User: The target is a DUF5615 domain-containing protein from the Bacteroidota/Chlorobiota group: MRILLDECVTKRLKSALEGLEVLTVAEMKWNGVKNGKLLALCEENSFDILLTIDKNIVNQQNIEKFNISIVVFNSSSSKLEELEVFIPAFKANLNHFEKRIAYVIDKQDIQKKI

The starting antibody Fv is: VH: QVQLQESGPGLVKPSETLSLTCTVSGFSVTDSESHWVRQAPGKGLEWLGVIEPSGFTEYNTPFTSRLTISVDTSKNQFSLKLSSVTAADTAVYYCAREEEFVLEHWGQGTLVTVSS VL: EIVLTQSPDFQSVTPKEKVTITCRASQSVSEYLHWYQQKPDQSPKLLIKHASQSVSGIPSRFSGSGSGTDFTLTINSLEAEDAATYYCQQGKSFPSTFGQGTKLEIK

This is the structural model for those sequences.
């Protein structure tokens, strides 16, 4: 399971995702890449999940074109403490995120966005 | 070789803004997290804040209203501005680079004195 | 905020003896606990990263152990050049925090 943390997500979230292969946009040297190109790069580099707090990605892109799962934490902040609230639901559903689909997590609730 | 160097005025008047720049070499400011830490004379180390490559910033609680950390990618620099300073802000100020959650590389530090 | 409490605050030590400094976190920091040495008028120097990992260029007499909330820095066979102040620091979450410091002096 390869997870990319979008640029808007603090690298500190890696500490809540131990045991998973988690990389950041900065580690990949993809800083400033726009969402459509970012999704293509994720697919080309065999990422399974793009994890973000950018809610606009669902409306801005034709997600079904890309063989990746997009998971959005519905948070107004990228502070670790606020993002950690979403981790239990994220981890419980790791095996259920389908490719070409975006999901929005509201703390304990997950909404599938097609 | 990774190097960091602080620069800025060594003397700042009370109520004014303390402004420092960290010039880095051997890496890009876009590659890792950039931190500011200070140490008042005879006291311990105090973490001030961080800027991540994304532009995300986090500041230590006492400084949230006064502190700004920014980056200038074209100059490979990051900066600190601390407004409304008092004598309590007299300290040696360090810039530091994070690697894998560790402050691995430090500047030599610069003393800033807040005095009339 | 995660508070780091070091012990002791100060220790006077004879050369060649073993020195132990502890750091206790108010909540778990997993392994994101680091140790620094600071000599007068110098910047801090990283000694141990991630609780127990060695750092290139640091003498092997320095070692670290622990995880979660309780951590230890050990200096096996103290040398005169080890007189300094030692700090622990957690890098897990913001605000990042330092212990209050432990000053070692030579008898």
């Amino acid at each position: 399971m390869r997870i990319l943390l979008d640029e808007c997500v603090t690298k500190r979230l890696k500490s809540a995702l131990e045991g998973l292969e988690v990389l950041t946009v900065a580690e990949m040297k993809w800083n400033g890449v726009k969402n459509g190109k970012l999704l293509a790069l994720c697919e080309e580099n065999s990422f399974d999940i793009l994890l973000t707090i950018d809610k606009n990605i669902v409306n801005q892109q034709n997600i079904e074109k890309f063989n990746i799962s997009i998971v959005v934490f519905n948070s107004s902040s990228s502070k670790l403490e606020e993002l950690e609230v979403f981790i239990p639901a994220f981890k419980a559903n790791l095996n259920h995120f389908e490719k070409r689909i975006a999901y929005v997590i509201d703390k304990q609730d997950i909404q599938k966005k097609i | 070789q990774v190097q960091l160097q602080e620069s800025g005025p060594g003397l700042v008047k009370p109520s004014e803004t303390l402004s420092l720049t960290c010039t880095v070499s051997g890496f890009s400011v876009t590659d890792s997290e950039s931190h500011w830490v200070r140490q008042a004379p005879g006291k311990g180390l105090e973490w001030l804040g961080v800027i991540e490559p994304s532009g995300f910033t986090e500041y230590n609680t006492p400084f949230t209203s006064r502190l700004t950390i920014s980056v200038d990618t074209s100059k490979n620099q990051f900066s600190l501005k601390l407004s409304s300073v008092t004598a309590a802000d007299t300290a040696v100020y360090y810039c530091a680079r994070e690697e894998e959650f560790v402050l691995e590389h430090w500047g030599q530090g610069t003393l800033v004195t807040v005095s009339s | 905020e995660i508070v780091l409490t070091q012990s002791p605050d100060f220790q006077s030590v004879t050369p060649k003896e073993k020195v132990t400094i502890t750091c206790r976190a108010s909540q778990s920091v997993s392994e994101y606990l680091h140790w620094y040495q600071q000599k007068p008028d110098q910047s801090p120097k990283l000694l141990i990263k991630h609780a127990s990992q060695s750092v290139s260029g640091i003498p092997s007499r320095f070692s670290g152990s622990g995880s979660g909330t309780d951590f230890t820095l050990t200096i096996n066979s103290l040398e005169a050049e080890d007189a300094a102040t030692y700090y622990c620091q957690q890098g897990k979450s913001f605000p990042s925090t330092f212990g209050q410091g432990t000053k070692l002096e030579i008898k």

Where do they meet?

Expert: Mainly at a target helix carrying Lys11, Arg12, Lys14 and Ser15. Binder residues take H: or L: for the heavy or light chain, target residues have no prefix, and numbering is sequential along each chain. All structures and binding outcomes here are predicted, not measured.

User: What does H:Phe56Leu do?

Expert: It is computed to be favorable and becomes the parent sequence for subsequent comparisons. In CDR-H2, phenylalanine rests against Ser78 and Lys79, whereas leucine meets Thr10 and Ser78. H:Glu52 gains a hydrogen bond to Lys11's backbone, though H:Glu98 loses its Lys11 salt bridge. The smaller side chain may fit these loops better.

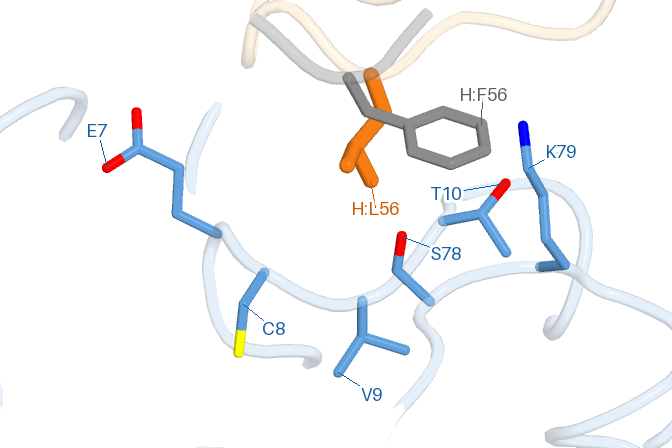
H:Phe56Leu near Thr10, Ser78 and Lys79, with the old side chain gray, the new orange and target residues blue. These views use one predicted model apiece and draw its polar contacts as dashes; the description keeps to bonds found in a majority of the models.

User: And H:Phe101Asp + L:Phe94Asp?

Expert: The pair is computed to be strongly unfavorable. H:Phe101 in CDR-H3 lies against Lys11, Arg12 and Lys14, and L:Phe94 in CDR-L3 against Arg12 and Leu80. With aspartates, no reliable complex emerges. Complementary charge apparently cannot substitute for rings covering those long side chains.

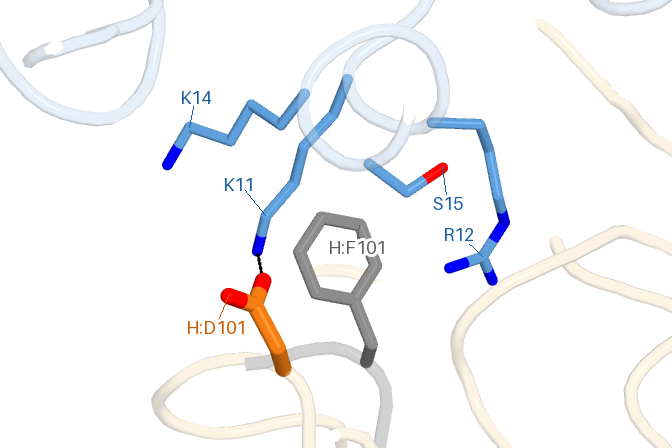
H:Phe101Asp beside Lys11, Arg12, Lys14 and Ser15.

User: What about L:Gly91Tyr?

Expert: This replacement is computed to be strongly unfavorable. The CDR-L3 glycine hydrogen-bonds to Arg12 through its backbone, while tyrosine leaves the binder's placement uncertain. A bulky ring may not fit here.

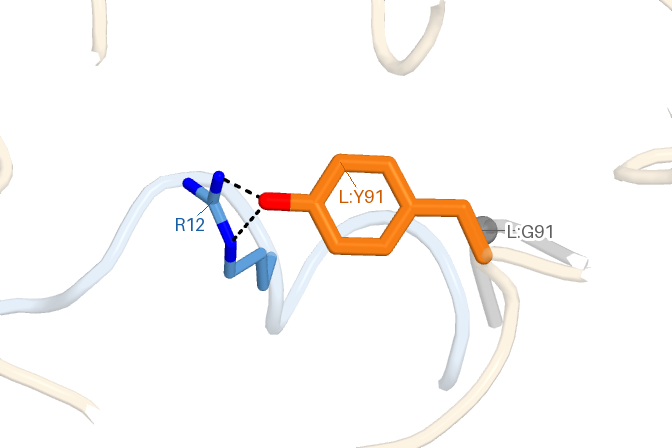
L:Gly91Tyr beside Arg12.

User: How does L:Lys92Leu fare?

Expert: It is computed to be roughly neutral and is not kept. Lysine only grazes Ser15 and Leu80. Leucine settles against Leu80 and its backbone hydrogen-bonds to Arg12, but lost heavy-chain contacts with Thr10, Lys11 and Lys14 may offset this.

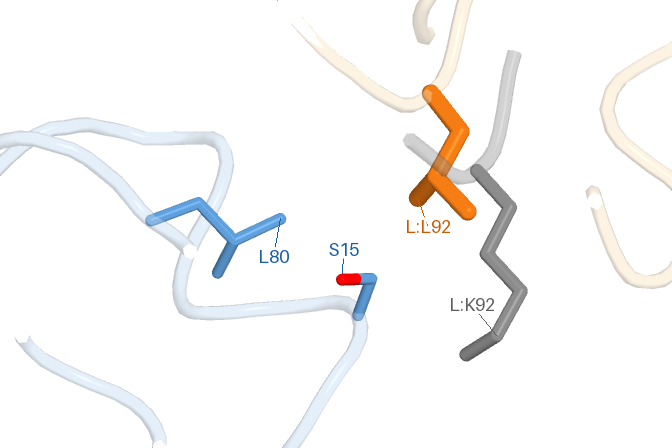
L:Lys92Leu near Ser15 and Leu80.

User: And L:Phe94Tyr?

Expert: Computed to be favorable, it joins the parent sequence. The ring stays on Arg12 but leaves Leu80. H:Glu98 regains its Lys11 salt bridge, while some contacts with Thr10, Glu18 and Lys11's backbone disappear. A hydroxyl may suit this polar neighborhood, although the mixed changes give no clear explanation.

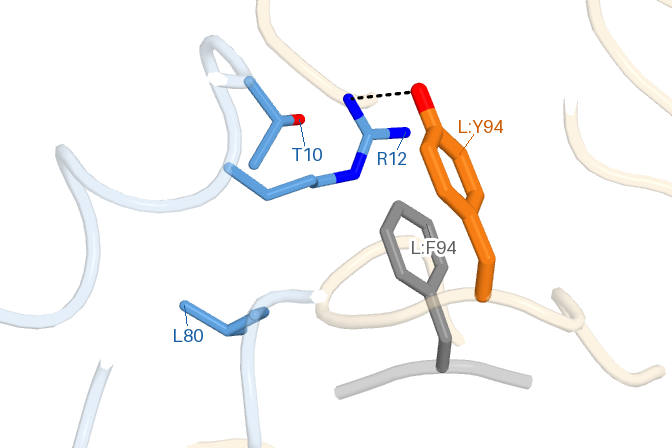
L:Phe94Tyr near Thr10, Arg12 and Leu80.

User: What happens with L:Tyr32Asn + L:Ser93Arg?

Expert: The design is computed to be about neutral, so the parent sequence stays. In CDR-L1, asparagine gives up tyrosine's Ser15 packing and Glu18 hydrogen bond. Where serine merely brushes Arg12 and Leu80, arginine lies along Leu80 and forms a salt bridge with Glu84. That may balance the losses, which include heavy-chain contacts.

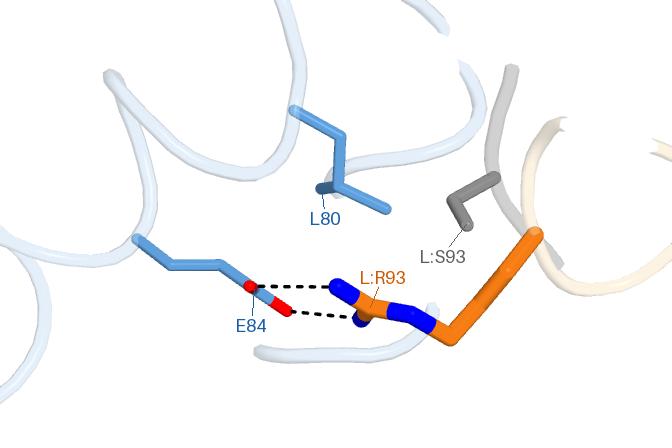
L:Ser93Arg beside Leu80 and Glu84.

User: And H:Glu52Leu + L:Lys92Tyr?

Expert: Together they are computed to be strongly unfavorable. H:Glu52 touches and hydrogen-bonds to Thr10, while L:Lys92 only skims the target. The variant has no dependable binding arrangement. Leucine's side chain cannot supply that hydrogen bond, but either replacement could be responsible.

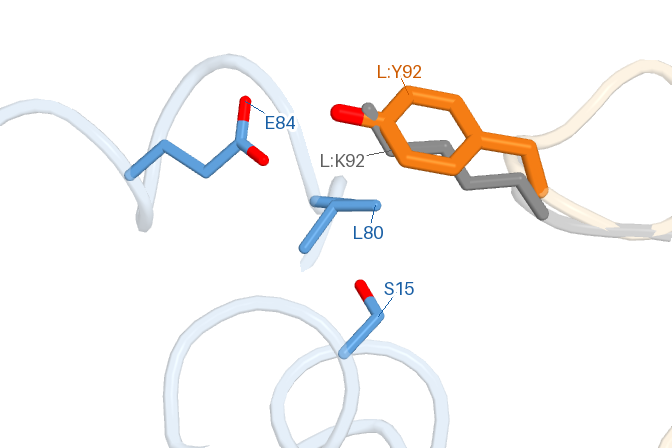
L:Lys92Tyr, overlaid on the parent's pose, near Ser15, Leu80 and Glu84.

User: What about L:Gly91Leu + L:Tyr94Leu?

Expert: This combination is computed to be essentially neutral and is not retained. L:Leu91 loses the backbone hydrogen bond to Arg12, but L:Leu94 still rests against that arginine. Renewed heavy-chain contacts with Thr10 and Lys11 may compensate.

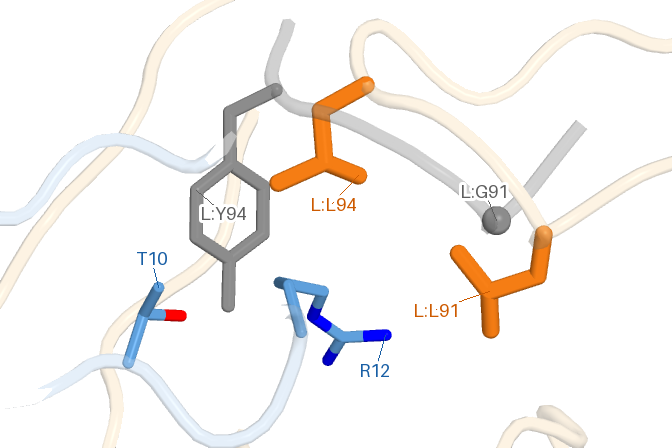
L:Gly91Leu + L:Tyr94Leu near Thr10 and Arg12.

User: How does L:Gly91Trp + L:Lys92Glu fare?

Expert: It is computed to be strongly unfavorable. The parent's backbone bond from L:Gly91 to Arg12 gives way to a complex too uncertain to read. Tryptophan may be too bulky, as tyrosine seems to be, and glutamate might repel Glu84, but their effects are not separated.

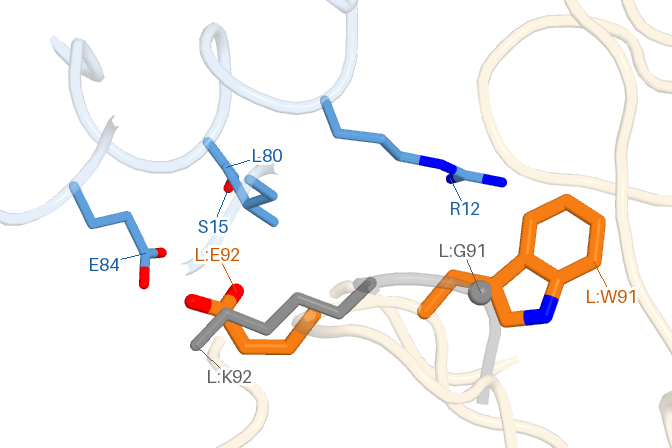
L:Gly91Trp + L:Lys92Glu near Arg12, Ser15, Leu80 and Glu84.

User: And L:Ser30Lys + L:Gly91Leu?

Expert: The pair is computed to be favorable, and both enter the parent sequence. In CDR-L1, serine has no stable contact, whereas the longer lysine hydrogen-bonds to Ser15's backbone. Here L:Leu91 preserves the backbone bond to Arg12. L:Tyr32 also gains packing against Glu18, and L:Lys92 a salt bridge with Glu84. This comparison cannot apportion the credit.

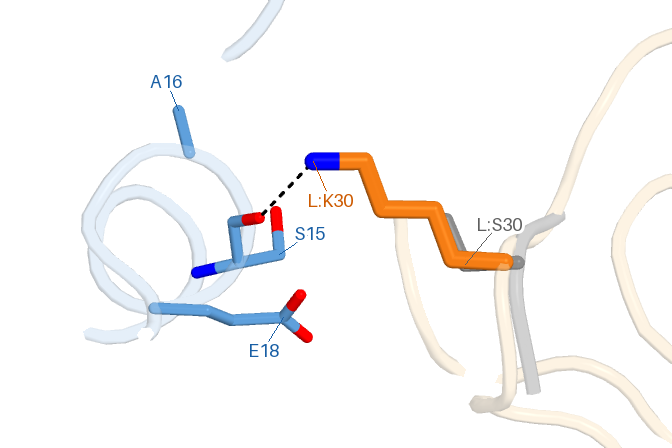
L:Ser30Lys near Ser15, Ala16 and Glu18.

User: What does H:Glu33Met do?

Expert: It is computed to be strongly unfavorable. This CDR-H1 glutamate lies against Lys11 and pairs with its charge. Methionine touches Lys11 and Arg12 but cannot form a salt bridge. The binder shifts, and despite new backbone hydrogen bonds, the bridges from H:Asp31 to Lys29 and H:Glu98 to Lys11 also vanish. The negative charge probably helps anchor the heavy chain.

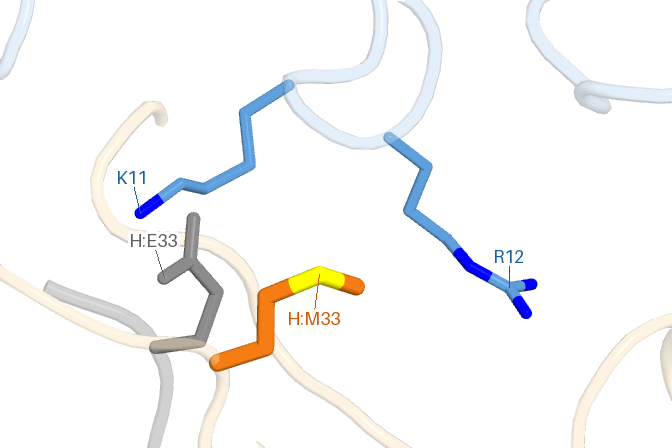
H:Glu33Met beside Lys11 and Arg12.

User: And L:Lys30Val?

Expert: That is computed to be unfavorable. Valine loses the hydrogen bond to Ser15's backbone, and the bridge between L:Lys92 and Glu84 goes too. Since L:Leu91 remains, lysine's reach and polar tip appear to contribute in their own right.

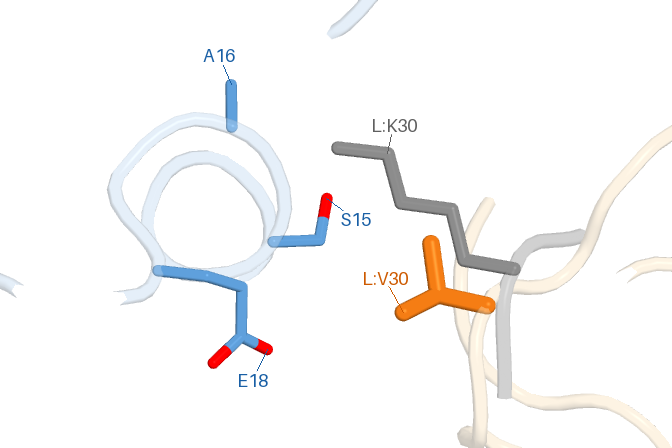
L:Lys30Val near Ser15, Ala16 and Glu18.

User: What about H:Glu52Ser + L:Tyr32Lys?

Expert: This design is computed to be strongly unfavorable. It replaces the residues that rest against and hydrogen-bond to Thr10 and Glu18, and no trustworthy placement results. Serine may be too short and lysine a poor substitute for a ring, though neither can be singled out.

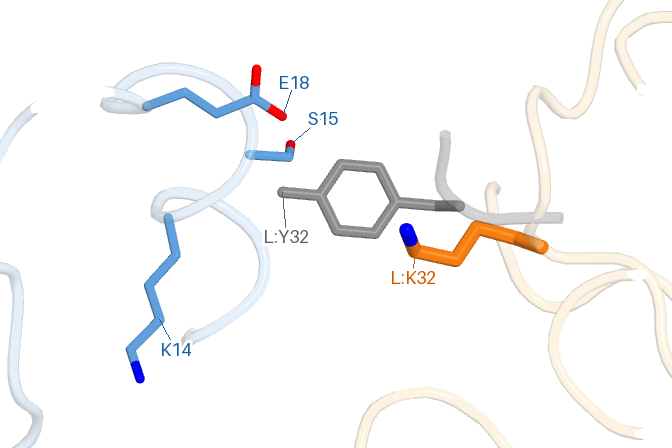
L:Tyr32Lys near Lys14, Ser15 and Glu18.

User: What happens with L:Tyr94His?

Expert: Histidine is computed to be strongly unfavorable. Like tyrosine in the current parent sequence, it lies against Arg12 and hydrogen-bonds to it, so local contacts do not explain the drop. Changes elsewhere may contribute: H:Phe101 leaves Lys14, L:Tyr32 loses its Glu18 packing, and H:Glu58 approaches the similarly charged Glu81.

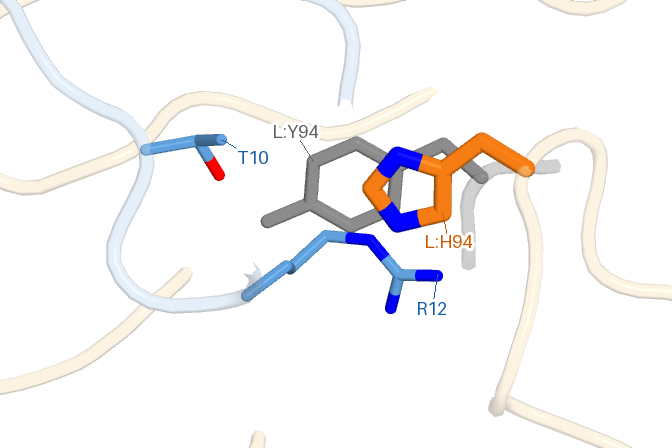
L:Tyr94His near Thr10 and Arg12.

User: And L:Tyr94Trp?

Expert: It is computed to be unfavorable. The larger ring still covers Arg12 but loses the hydrogen bond. Because histidine keeps that bond and fares worse, tyrosine's particular size and shape probably matter too.

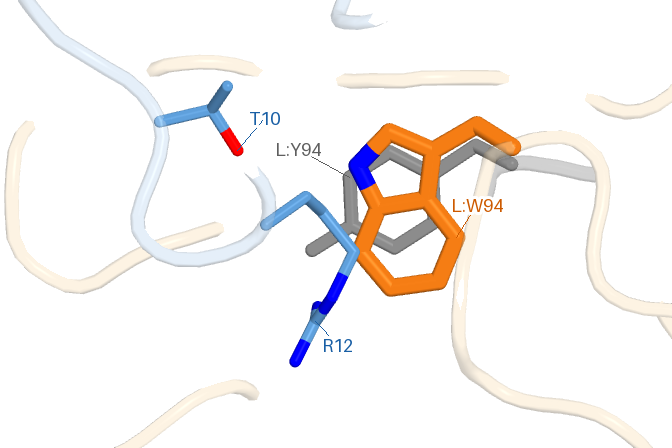
L:Tyr94Trp near Thr10 and Arg12.

User: How does L:Tyr32Thr fare?

Expert: The replacement is computed to be strongly unfavorable. Tyrosine spans Ser15 and Glu18 and hydrogen-bonds to the latter, while threonine seems too short to hold either. L:Lys30 gains a salt bridge with Glu18, but H:Ser54 leaves Glu7 and L:Lys92 loses its Glu84 bridge. The earlier tolerance of asparagine here may reflect compensation by L:Arg93.

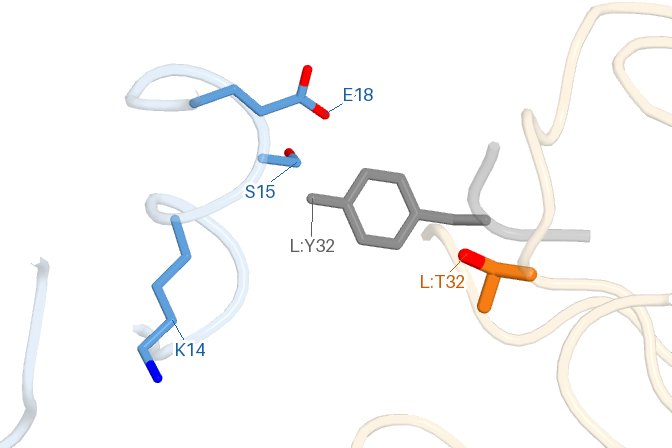
L:Tyr32Thr near Lys14, Ser15 and Glu18.

User: And L:Lys30Asp?

Expert: Aspartate is computed to be strongly unfavorable. As with valine, the Ser15 hydrogen bond and the L:Lys92 bridge to Glu84 disappear. It also puts a negative charge near Glu18, and repulsion plausibly explains the larger penalty.

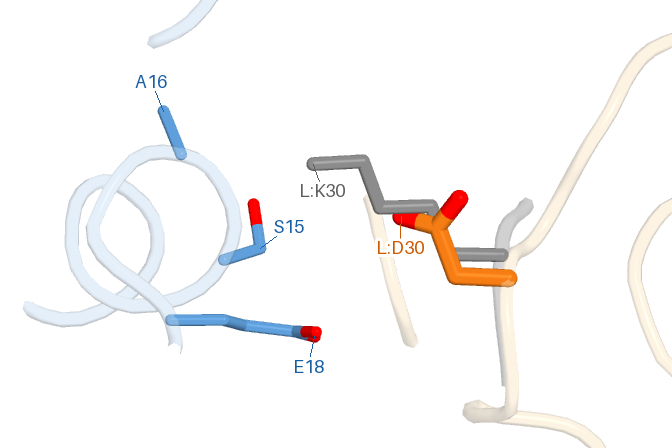
L:Lys30Asp near Ser15, Ala16 and Glu18.

User: Which design ranks highest overall?

Expert: The one carrying H:Phe56Leu + L:Ser30Lys + L:Gly91Leu + L:Phe94Tyr. It is computed to be far more favorable than the start, with a confidently predicted interface.

Its sequence is: VH: QVQLQESGPGLVKPSETLSLTCTVSGFSVTDSESHWVRQAPGKGLEWLGVIEPSGLTEYNTPFTSRLTISVDTSKNQFSLKLSSVTAADTAVYYCAREEEFVLEHWGQGTLVTVSS VL: EIVLTQSPDFQSVTPKEKVTITCRASQSVKEYLHWYQQKPDQSPKLLIKHASQSVSGIPSRFSGSGSGTDFTLTINSLEAEDAATYYCQQLKSYPSTFGQGTKLEIK

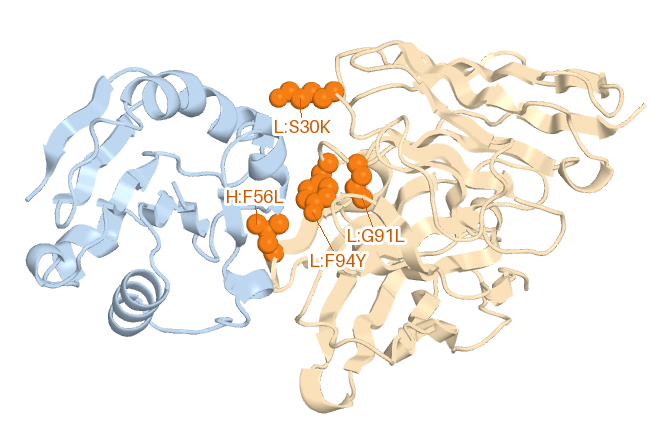
The whole final complex, with the target pale blue, the binder pale orange and side chains that differ from the start as orange spheres.

User: What does this target want from a binder?

Expert: The predictions favor both acidic partners and aromatic cover for the basic stretch of the helix. H:Glu33 pairs with Lys11 and H:Glu98 with Lys11 and Arg12, while H:Phe101 and L:Tyr94 lie against Arg12. Nearby, H:Glu52 hydrogen-bonds to Thr10 and H:Asp31 pairs with Lys29.

Toward Ser15 and Glu18, they favor the hydroxyl-bearing ring of L:Tyr32 and the long, positive L:Lys30. Leucine is preferred to phenylalanine at H:56 and is accommodated at L:91, and L:Lys92 can pair with Glu84.

They disfavor bulky rings at L:91, an acid at L:30, methionine at H:33, histidine or tryptophan at L:94, shortening L:Tyr32 without compensation, and trading both rings on Arg12 for aspartates.